The starting design is a nanobody (VHH) directed at an SGNH hydrolase-type esterase domain-containing protein from Glomerellales. Its CDR1 and CDR3 loops hold the target's C-terminal tail, while its framework face and nearby CDR residues rest against surface loops and a helix. All structures and binding effects described here come from computation, not from experiment.

Target sequence: MHSKVFLLRWAATLWAASATVHAAPAHELPPRQEGADFNILVGGNVSLRIMPLGASITHGEKSSDGNGYRERLLELLVADGNPVDYVGFNPNGTMADPDNEGWPGYRISQVLDKAKISVPVTLPNLVLINAGTNDCAQDFDPDNAGARTLEMLEYIWDTSTRASIVLSTLLPNGKNTTEACVLRVNEQFKQLVEEQQAKSKKVVLVDMHSDQGVLKSDLVDGTHPSDEGYAKMANIWFEGIKDAASRGWLESPQPLPETKRSE

Starting nanobody: QVQLVESGGGVVQPGRSLRLSCAASGFTFDIGFMGWYRQAPGKQRELVASILLANGITNYADSVKGRFTISRDNSKNTMYLQMNSLKPEDTAVYYCATFVREGRKNQPYWGQGTQVTVSS

Predicted structure:
Amino acid sequence: MHSKVFLLRWAATLWAASATVHAAPAHELPPRQEGADFNILVGGNVSLRIMPLGASITHGEKSSDGNGYRERLLELLVADGNPVDYVGFNPNGTMADPDNEGWPGYRISQVLDKAKISVPVTLPNLVLINAGTNDCAQDFDPDNAGARTLEMLEYIWDTSTRASIVLSTLLPNGKNTTEACVLRVNEQFKQLVEEQQAKSKKVVLVDMHSDQGVLKSDLVDGTHPSDEGYAKMANIWFEGIKDAASRGWLESPQPLPETKRSE
Amino acid sequence: QVQLVESGGGVVQPGRSLRLSCAASGFTFDIGFMGWYRQAPGKQRELVASILLANGITNYADSVKGRFTISRDNSKNTMYLQMNSLKPEDTAVYYCATFVREGRKNQPYWGQGTQVTVSS
Repeated sequence: MHSKVFLLRWAATLWAASATVHAAPAHELPPRQEGADFNILVGGNVSLRIMPLGASITHGEKSSDGNGYRERLLELLVADGNPVDYVGFNPNGTMADPDNEGWPGYRISQVLDKAKISVPVTLPNLVLINAGTNDCAQDFDPDNAGARTLEMLEYIWDTSTRASIVLSTLLPNGKNTTEACVLRVNEQFKQLVEEQQAKSKKVVLVDMHSDQGVLKSDLVDGTHPSDEGYAKMANIWFEGIKDAASRGWLESPQPLPETKRSE
Repeated sequence: QVQLVESGGGVVQPGRSLRLSCAASGFTFDIGFMGWYRQAPGKQRELVASILLANGITNYADSVKGRFTISRDNSKNTMYLQMNSLKPEDTAVYYCATFVREGRKNQPYWGQGTQVTVSS
């Protein structure tokens, strides 16, 4: 039976140094390698059906082309050998695959309401979640943002059973009251991911808020990144996806029927 | 080729009704997502109502719940939006959209839009 061989093959191809992911990576630093250019293949070239899930930042607001982080991340993944299909019902930007599930202005539970429409139809094997800044900006029970996020994670795992999740901390915010809330929500997300990983749930945390991540100076209006800030997000997402791959969590996406064409 | 053609827009007074139609061609109207989106001047496009073609499950934006009803007739490859109790804030270009699965990709297709104007 070759299914276990496939998993071992995935694990064996995932040697990377990843200094940009602030959750503990699944690997220690790779052993000393011959050749400086060895690249780690994400999930052994598994096809990625990715749902970018969140609010205005996911949608690409304030980027020059509307693509936000999504085009850069697609380029990184394709260069690493992974076919990518973005899914979601709020397409935006100039890129060829503009699909995303970013809903500007939405709080965590409102984002979940949209995911309840799109996840069962699109069945992503990878979901990238950045949601909760609006809970802070709207002062919507931020001390329970982690609980609302857990509900969203559970829905995704129950509905798209091959899905792995990369959860992002919230970006820095230029408004002091919002930033104070962001920090409290980010602590909830850190605790949430630690608890879910202890239960062997397929979620990785990436830290967009770290000193190595998106800085306040990368924000064009105190909330939304510049193009450079979005590029930093793309690199951080990529490292989180490599972390999930190194844990053996990336499975091929569930088959979807093709649309029947008629003429 | 996939084509979507909206019709039924117009100018109406507040409190009145309009029914929009979206005639679809180039694909079989049996599975997938279809939605009505709208975009007012200076605003971002928003999803107003959606329907899953296989099982008829619908969803509505909070701003239109109870006033708008999405439906479809799969035998005519047509989706509808019944808009009752129209308000000035409903003024927008209305687009129908679908996402066609082509190999490994969901490809969005849009109609050209129909103007709805609710004069105050």

Numbering runs sequentially along each chain rather than by an antibody scheme, and residues belong to the nanobody unless assigned to the target. Phe33 and Phe99 both lie against target Phe89, whose backbone accepts a hydrogen bond from Tyr37. Leu47 meets target Trp103, and Trp110 meets target Pro91. Along the tail, Gly26, Thr28 and Arg101 pair their backbones with those of target Ser262, Lys260 and Thr259, respectively. This design is the current lead at the outset.

The first variant changes Thr28 to Leu and Phe33 to Leu in CDR1, and Arg101 to Trp in CDR3. Thr28 bonds to the backbone of target Lys260, and Phe33 touches target Phe89 and Ile117. Arg101 lies along the tail and forms a salt bridge with target Asp85, close to the like charge of target Arg49. Predicted binding is greatly reduced. The nanobody can no longer be placed reliably, so the loss cannot be traced to any one change.

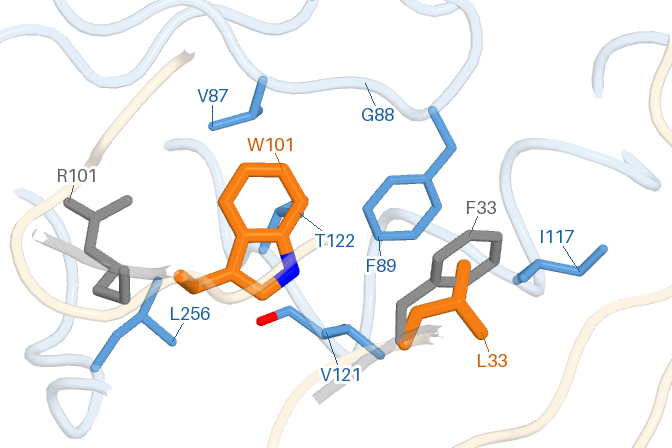
Arg101 to Trp and Phe33 to Leu are overlaid on the starting pose near target Phe89, Ile117 and Leu256, with old side chains gray, new ones orange and target residues blue. These views use one predicted model apiece and draw its polar contacts as dashes; the text follows the consensus of the predictions, so the two can differ.

The next variant combines Phe27 to Ala in CDR1 with Arg104 to Gln and Pro108 to Arg in CDR3. Phe27 rests on target Thr259, Arg104 grazes target Asp85, and Pro108 sits against target Pro91 and Pro98. Computed binding goes up, and this variant becomes the current lead. Arg108 keeps the proline contacts and adds salt bridges to target Asp97 and Asp99. Ala27 touches target Arg261, and Gln104 makes only glancing contacts. A positive charge beside an acidic loop is a plausible source of the gain, although none of the changes is tested alone.

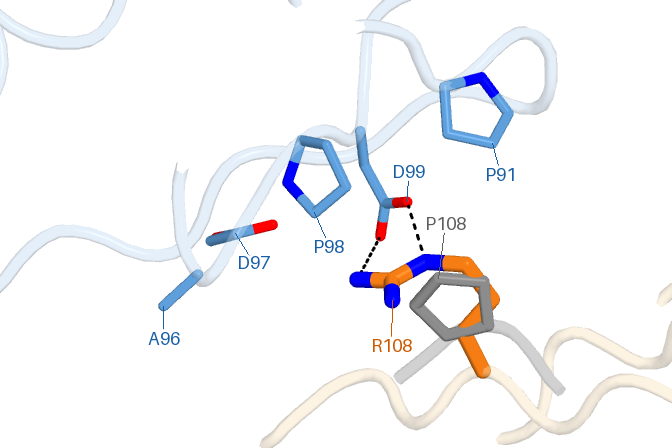
Pro108 to Arg is shown with target Pro91, Asp97, Pro98 and Asp99.

Phe29 to Tyr and Ile31 to Tyr, both in CDR1, are tried with Gln104 to Met. Phe29 has no lasting contact with the target, Ile31 leans on target Pro257, and Gln104 skims the tail. The result is a poorer predicted binder. Tyr29 reaches target Thr259 and Tyr31 bonds to the backbone of target Val121, but Ala27 leaves target Arg261 and Gly103 loses a backbone hydrogen bond to target Glu258. The new contacts may come at the expense of the fit along the tail.

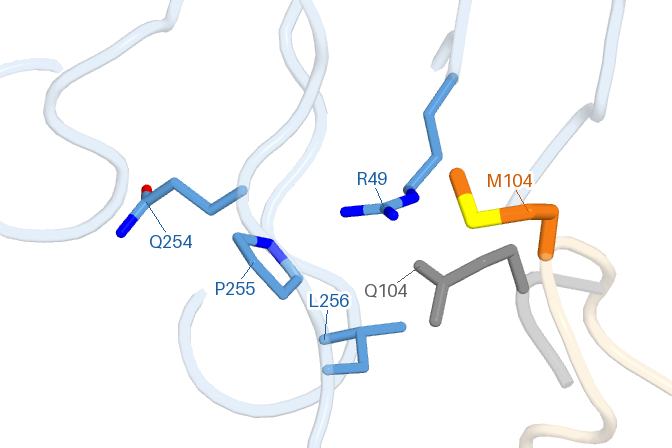
Gln104 to Met appears beside target Arg49, Gln254, Pro255 and Leu256.

Another variant changes Gly26 to Ser, Phe33 to Trp and Glu102 to Asp. In the current lead, Gly26 only brushes target Arg261 and Ser262, Phe33 spans target Phe89 and Ile117, and Glu102 in CDR3 forms a salt bridge with target Arg261. Computed binding falls sharply, and no dependable arrangement of the complex emerges. The larger ring might crowd its site, but its effect cannot be separated from the others.

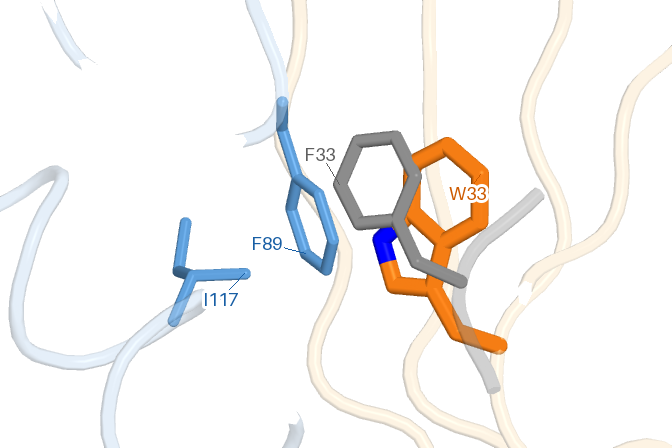
Phe33 to Trp is drawn with target Phe89 and Ile117.

Gly32 to Phe, Phe33 to Val and Phe99 to Ser come next. Gly32 in CDR1 lightly touches target Val121, while Phe33 and the CDR3 residue Phe99 share target Phe89 and reach target Ile117 and Pro91, respectively. The combination is predicted to weaken binding greatly. Phe32 meets target Val121, but Val33 retains only target Phe89, and Ser99 has no stable partner. The nanobody shifts, and CDR1 gives up contacts with the tail. Removing both rings probably unseats it.

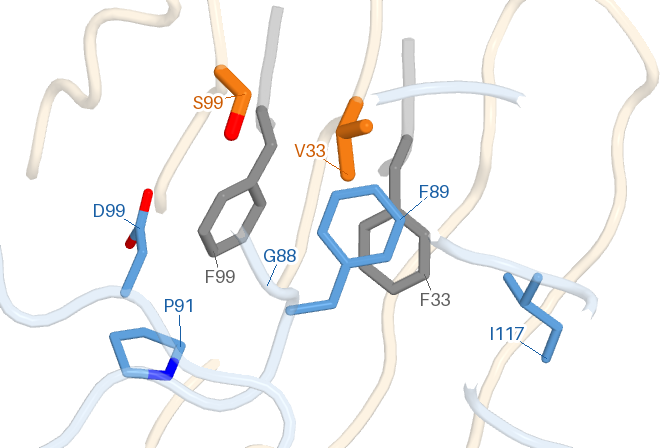
Phe33 to Val and Phe99 to Ser are shown around target Phe89, Pro91 and Ile117.

A single change, Phe29 to Ser, alters a CDR1 residue that makes no persistent target contact. Predicted binding is much reduced, and the position of the nanobody becomes uncertain. Interface contacts do not explain this. A phenylalanine here commonly points into the antibody domain, so it may support the shape of CDR1 from within.

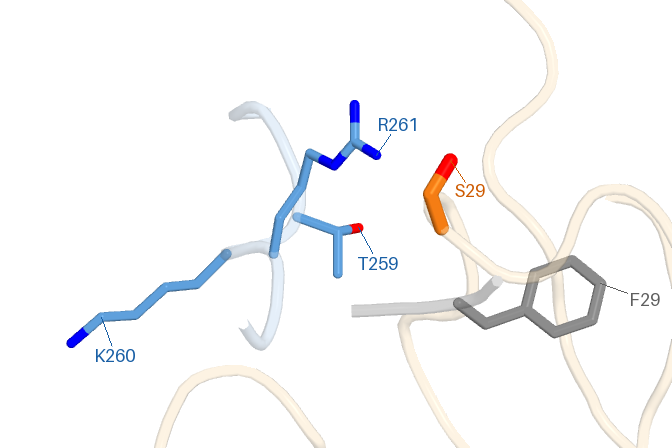
Phe29 to Ser is shown with target Thr259, Lys260 and Arg261.

Phe99 to Tyr adds a hydroxyl to the ring that lies against target Phe89 and Pro91. Computed binding goes down. Tyr99 stays on target Phe89 and bonds to the backbone of target Gly88, but no longer touches target Pro91. Accommodating a polar group in this largely nonpolar site may cost more than the hydrogen bond returns.

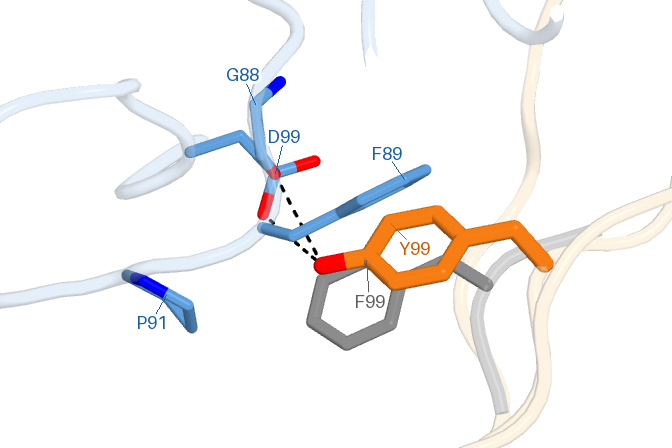
Phe99 to Tyr appears among target Gly88, Phe89, Pro91 and Asp99.

Phe33 to Val, now on its own, puts a short branched side chain in place of the ring between target Phe89 and Ile117. This variant is a far poorer predicted binder. Val33 touches target Phe89 but not target Ile117, which suggests that hydrophobic character is insufficient without the reach to join loop and helix.

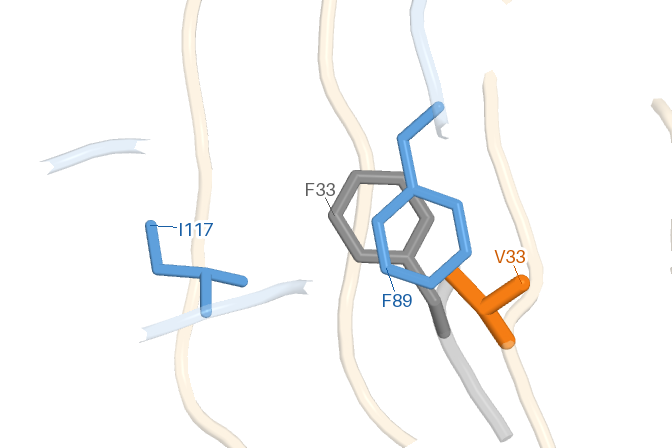
Phe33 to Val is drawn beside target Phe89 and Ile117.

The following variant makes the changes Gly26 to Thr, Ile31 to Met and Arg101 to Leu. Gly26 lies loosely by the end of the tail, Ile31 contacts target Pro257, and Arg101 rests on target Leu256 while its backbone bonds to target Thr259. Predicted binding drops steeply. Leu101 keeps target Leu256 but loses the hydrogen bonds, Met31 only grazes target Thr259, and Thr26 holds nothing steadily. Ala27 and Val100 also let go of the tail, so the changes together appear to loosen this whole stretch.

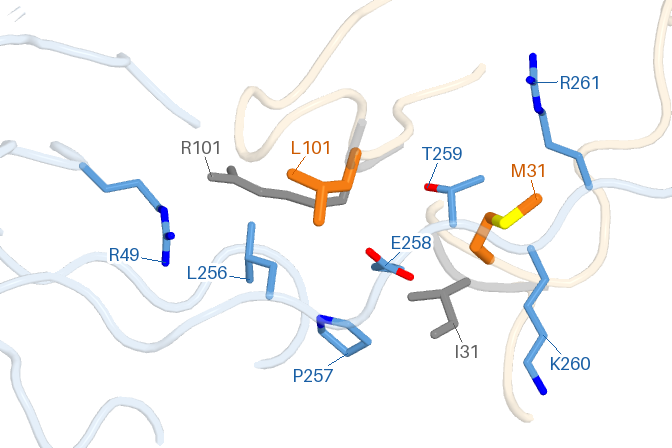
Arg101 to Leu and Ile31 to Met are shown along target Leu256 through Arg261.

Gly26 to Asn places a polar side chain where glycine skims target Arg261 and Ser262. The change is predicted to weaken binding. The Asn26 backbone bonds to target Arg261, and Asp30 to the backbone of target Lys260, but Ala27 and Val100 lose their tail contacts. Glycine allows backbone angles that most residues resist, so replacing it may subtly reshape CDR1.

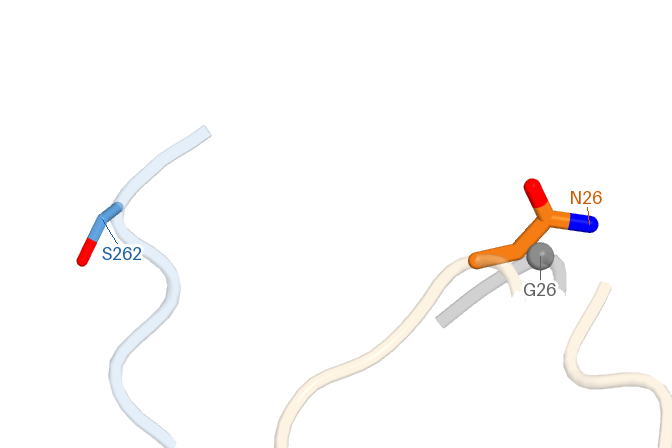
Gly26 to Asn appears next to target Ser262.

Phe33 to Arg substitutes a long, charged side chain for the ring that contacts target Phe89 and Ile117. Computed binding goes down by a large margin, and the model yields no trustworthy complex. A likely reason is that these nonpolar neighbors offer nothing to compensate for burying a charge.

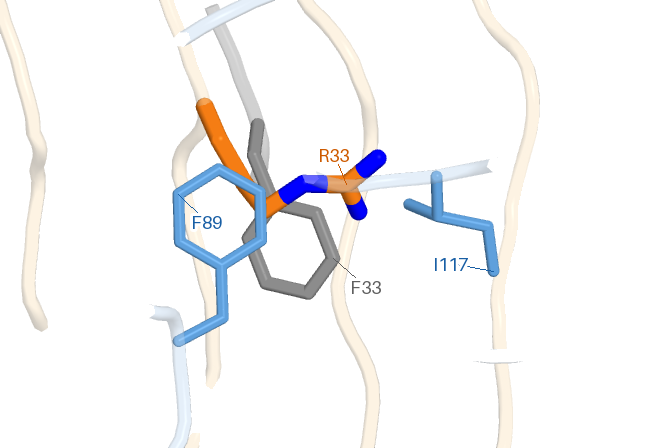
Phe33 to Arg is shown with target Phe89 and Ile117.

In CDR2, Asn59 to Val changes a residue that sits against target Ile117. Predicted binding is strongly reduced. Val59 touches the same isoleucine, so the contacts leave the loss unexplained. A hydrophobic neighbor evidently does not guarantee that a hydrophobic replacement will be favored.

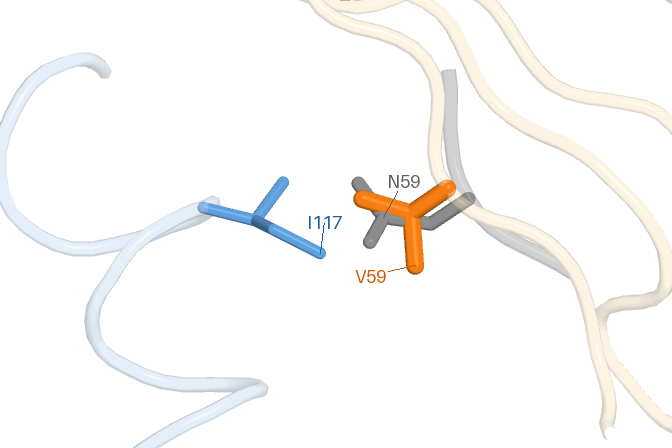
Asn59 to Val is drawn next to target Ile117.

Phe99 to Val shortens the side chain lying on target Phe89 and Pro91. It gives a much poorer predicted binder. Val99 retains only target Phe89. Arg108 gains a hydrogen bond to the backbone of target Gly88 but comes away from target Pro98, and Phe33 parts from target Ile117. The ring at position 99 may therefore help to position its neighbors as well as making contacts of its own.

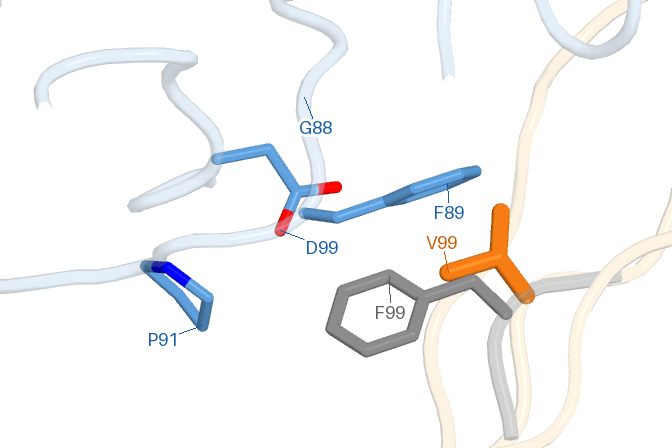
Phe99 to Val appears among target Gly88, Phe89, Pro91 and Asp99.

Arg101 to Tyr replaces the charged residue that rests on target Leu256 and bonds through its backbone to target Thr259. Predicted binding is greatly improved, and the variant becomes the current lead. Tyr101 preserves those bonds, lies against target Val121, Leu256, Pro257 and Glu258, and donates a hydrogen bond to the backbone of target Val121. Nearby, Gln104 settles onto target Leu256, Asn106 trades a bond to target Asp85 for contact with target Thr122, and Arg108 leaves target Pro91. The ring probably fills the space between helix and tail, with its hydroxyl fixing it in place. Removing a positive charge near target Arg49 may also help, although the earlier variants with Trp or Leu here removed it too and, with their other changes, fared badly.

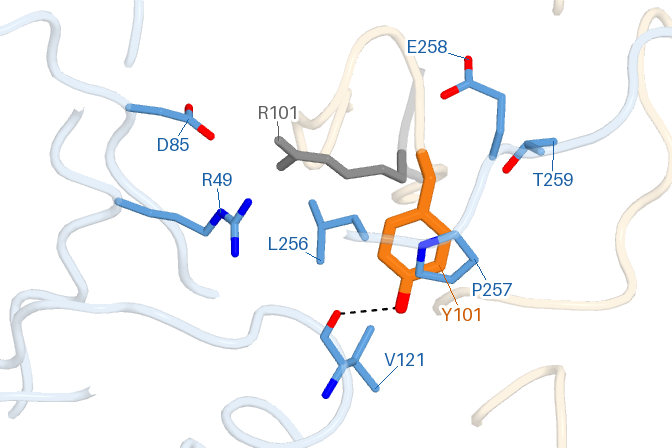
Arg101 to Tyr is shown with target Arg49, Asp85, Val121 and Leu256 through Thr259.

On this background, Phe33 to Leu exchanges the ring touching target Phe89 and Ile117 for an aliphatic side chain. Computed binding decreases. Leu33 keeps target Phe89 but misses target Ile117, and Gln104 slips off target Pro255. Like valine, leucine seems unable to cover the span of the flat ring.

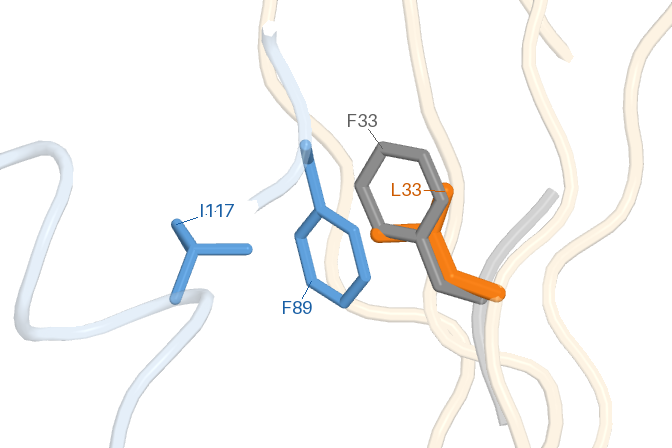
Phe33 to Leu is drawn with target Phe89 and Ile117.

Thr28 to Pro, Glu102 to Asp and Gly103 to Thr are made together. The backbones of Thr28 and Gly103 bond to target Lys260 and Glu258, respectively, and Glu102 pairs with target Arg261. These changes are predicted to weaken binding severely. Asp102 maintains the salt bridge, but Pro28 and Thr103 make only slight contact. Other CDR1 residues form new backbone bonds to the tail, while Val100 loses target Thr259 and Tyr101 loses target Val121. Proline has no amide hydrogen to donate and threonine is less flexible than glycine, so either could disturb how the loops meet the tail.

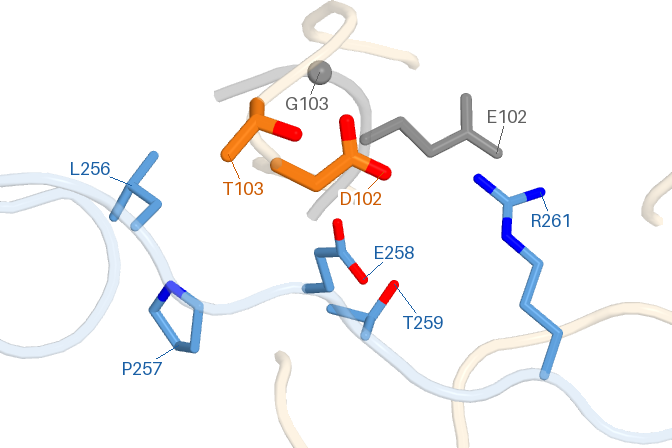
Glu102 to Asp and Gly103 to Thr appear beside target Leu256, Glu258 and Arg261.

Ala27 to Phe, Gln104 to Arg and Arg108 to Pro restore the starting residues while keeping Tyr101. In the current lead, the Ala27 backbone bonds to target Ser262, Gln104 touches target Pro255 and Leu256 and bonds to the latter's backbone, and Arg108 engages target Pro98 and Asp99. Predicted binding is reduced. Phe27 regains target Thr259 and Pro108 meets target Pro91, but the salt bridge to target Asp99 is gone and Arg104 makes only faint contacts. Tyr101 also separates from target Val121, and Leu52 from target Ile117. As a group, Ala27, Gln104 and Arg108 may thus help to seat the tyrosine, and they are retained.

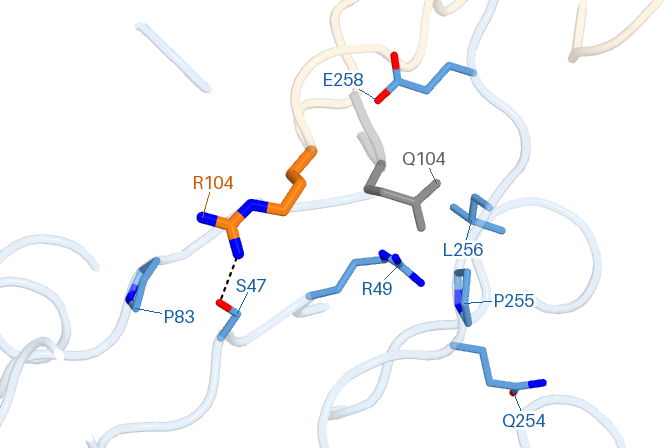
Gln104 to Arg is shown near target Ser47, Arg49, Pro255, Leu256 and Glu258.

The best design overall carries Phe27 to Ala, Arg101 to Tyr, Arg104 to Gln and Pro108 to Arg. It is a far better predicted binder than the starting nanobody, and its interface is modelled with confidence.

Final nanobody: QVQLVESGGGVVQPGRSLRLSCAASGATFDIGFMGWYRQAPGKQRELVASILLANGITNYADSVKGRFTISRDNSKNTMYLQMNSLKPEDTAVYYCATFVYEGQKNQRYWGQGTQVTVSS

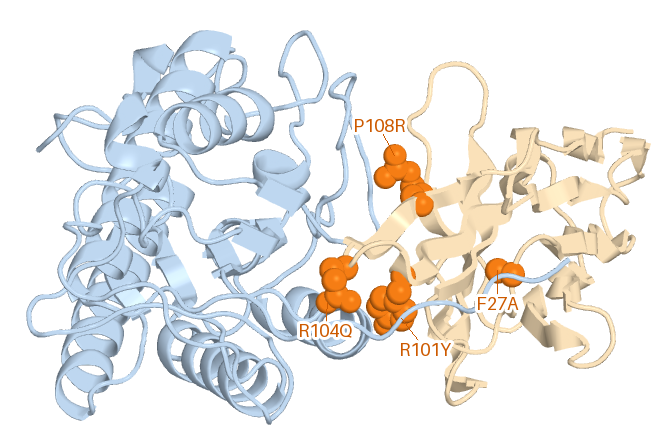
The whole final complex is shown with the target pale blue, the nanobody pale orange and the side chains that differ from the start as orange spheres.

The predictions favor a binder that covers the hydrophobic patch around target Phe89 while holding the tail by its backbone. Phenylalanine is the best residue tried at both 33 and 99, and at 33 it links target Phe89 to target Ile117. Tyrosine at 101, the only gain isolated as a single change, joins the tail to the helix at target Val121. Around this core, the favored design pairs Glu102 with target Arg261 and Arg108 with target Asp99, although Arg108 is supported only in combination with Ala27 and Gln104.

The predictions argue against smaller or charged residues at 33, valine or tyrosine at 99, and combinations that disturb the backbone bonds made by positions 26 to 28, 101 and 103. They also favor keeping Gly26, Phe29 and Asn59, whose importance is easy to miss from their contacts. An added hydrogen bond is a poor bargain in these models when it displaces the packing around target Phe89 or loosens the hold on the tail.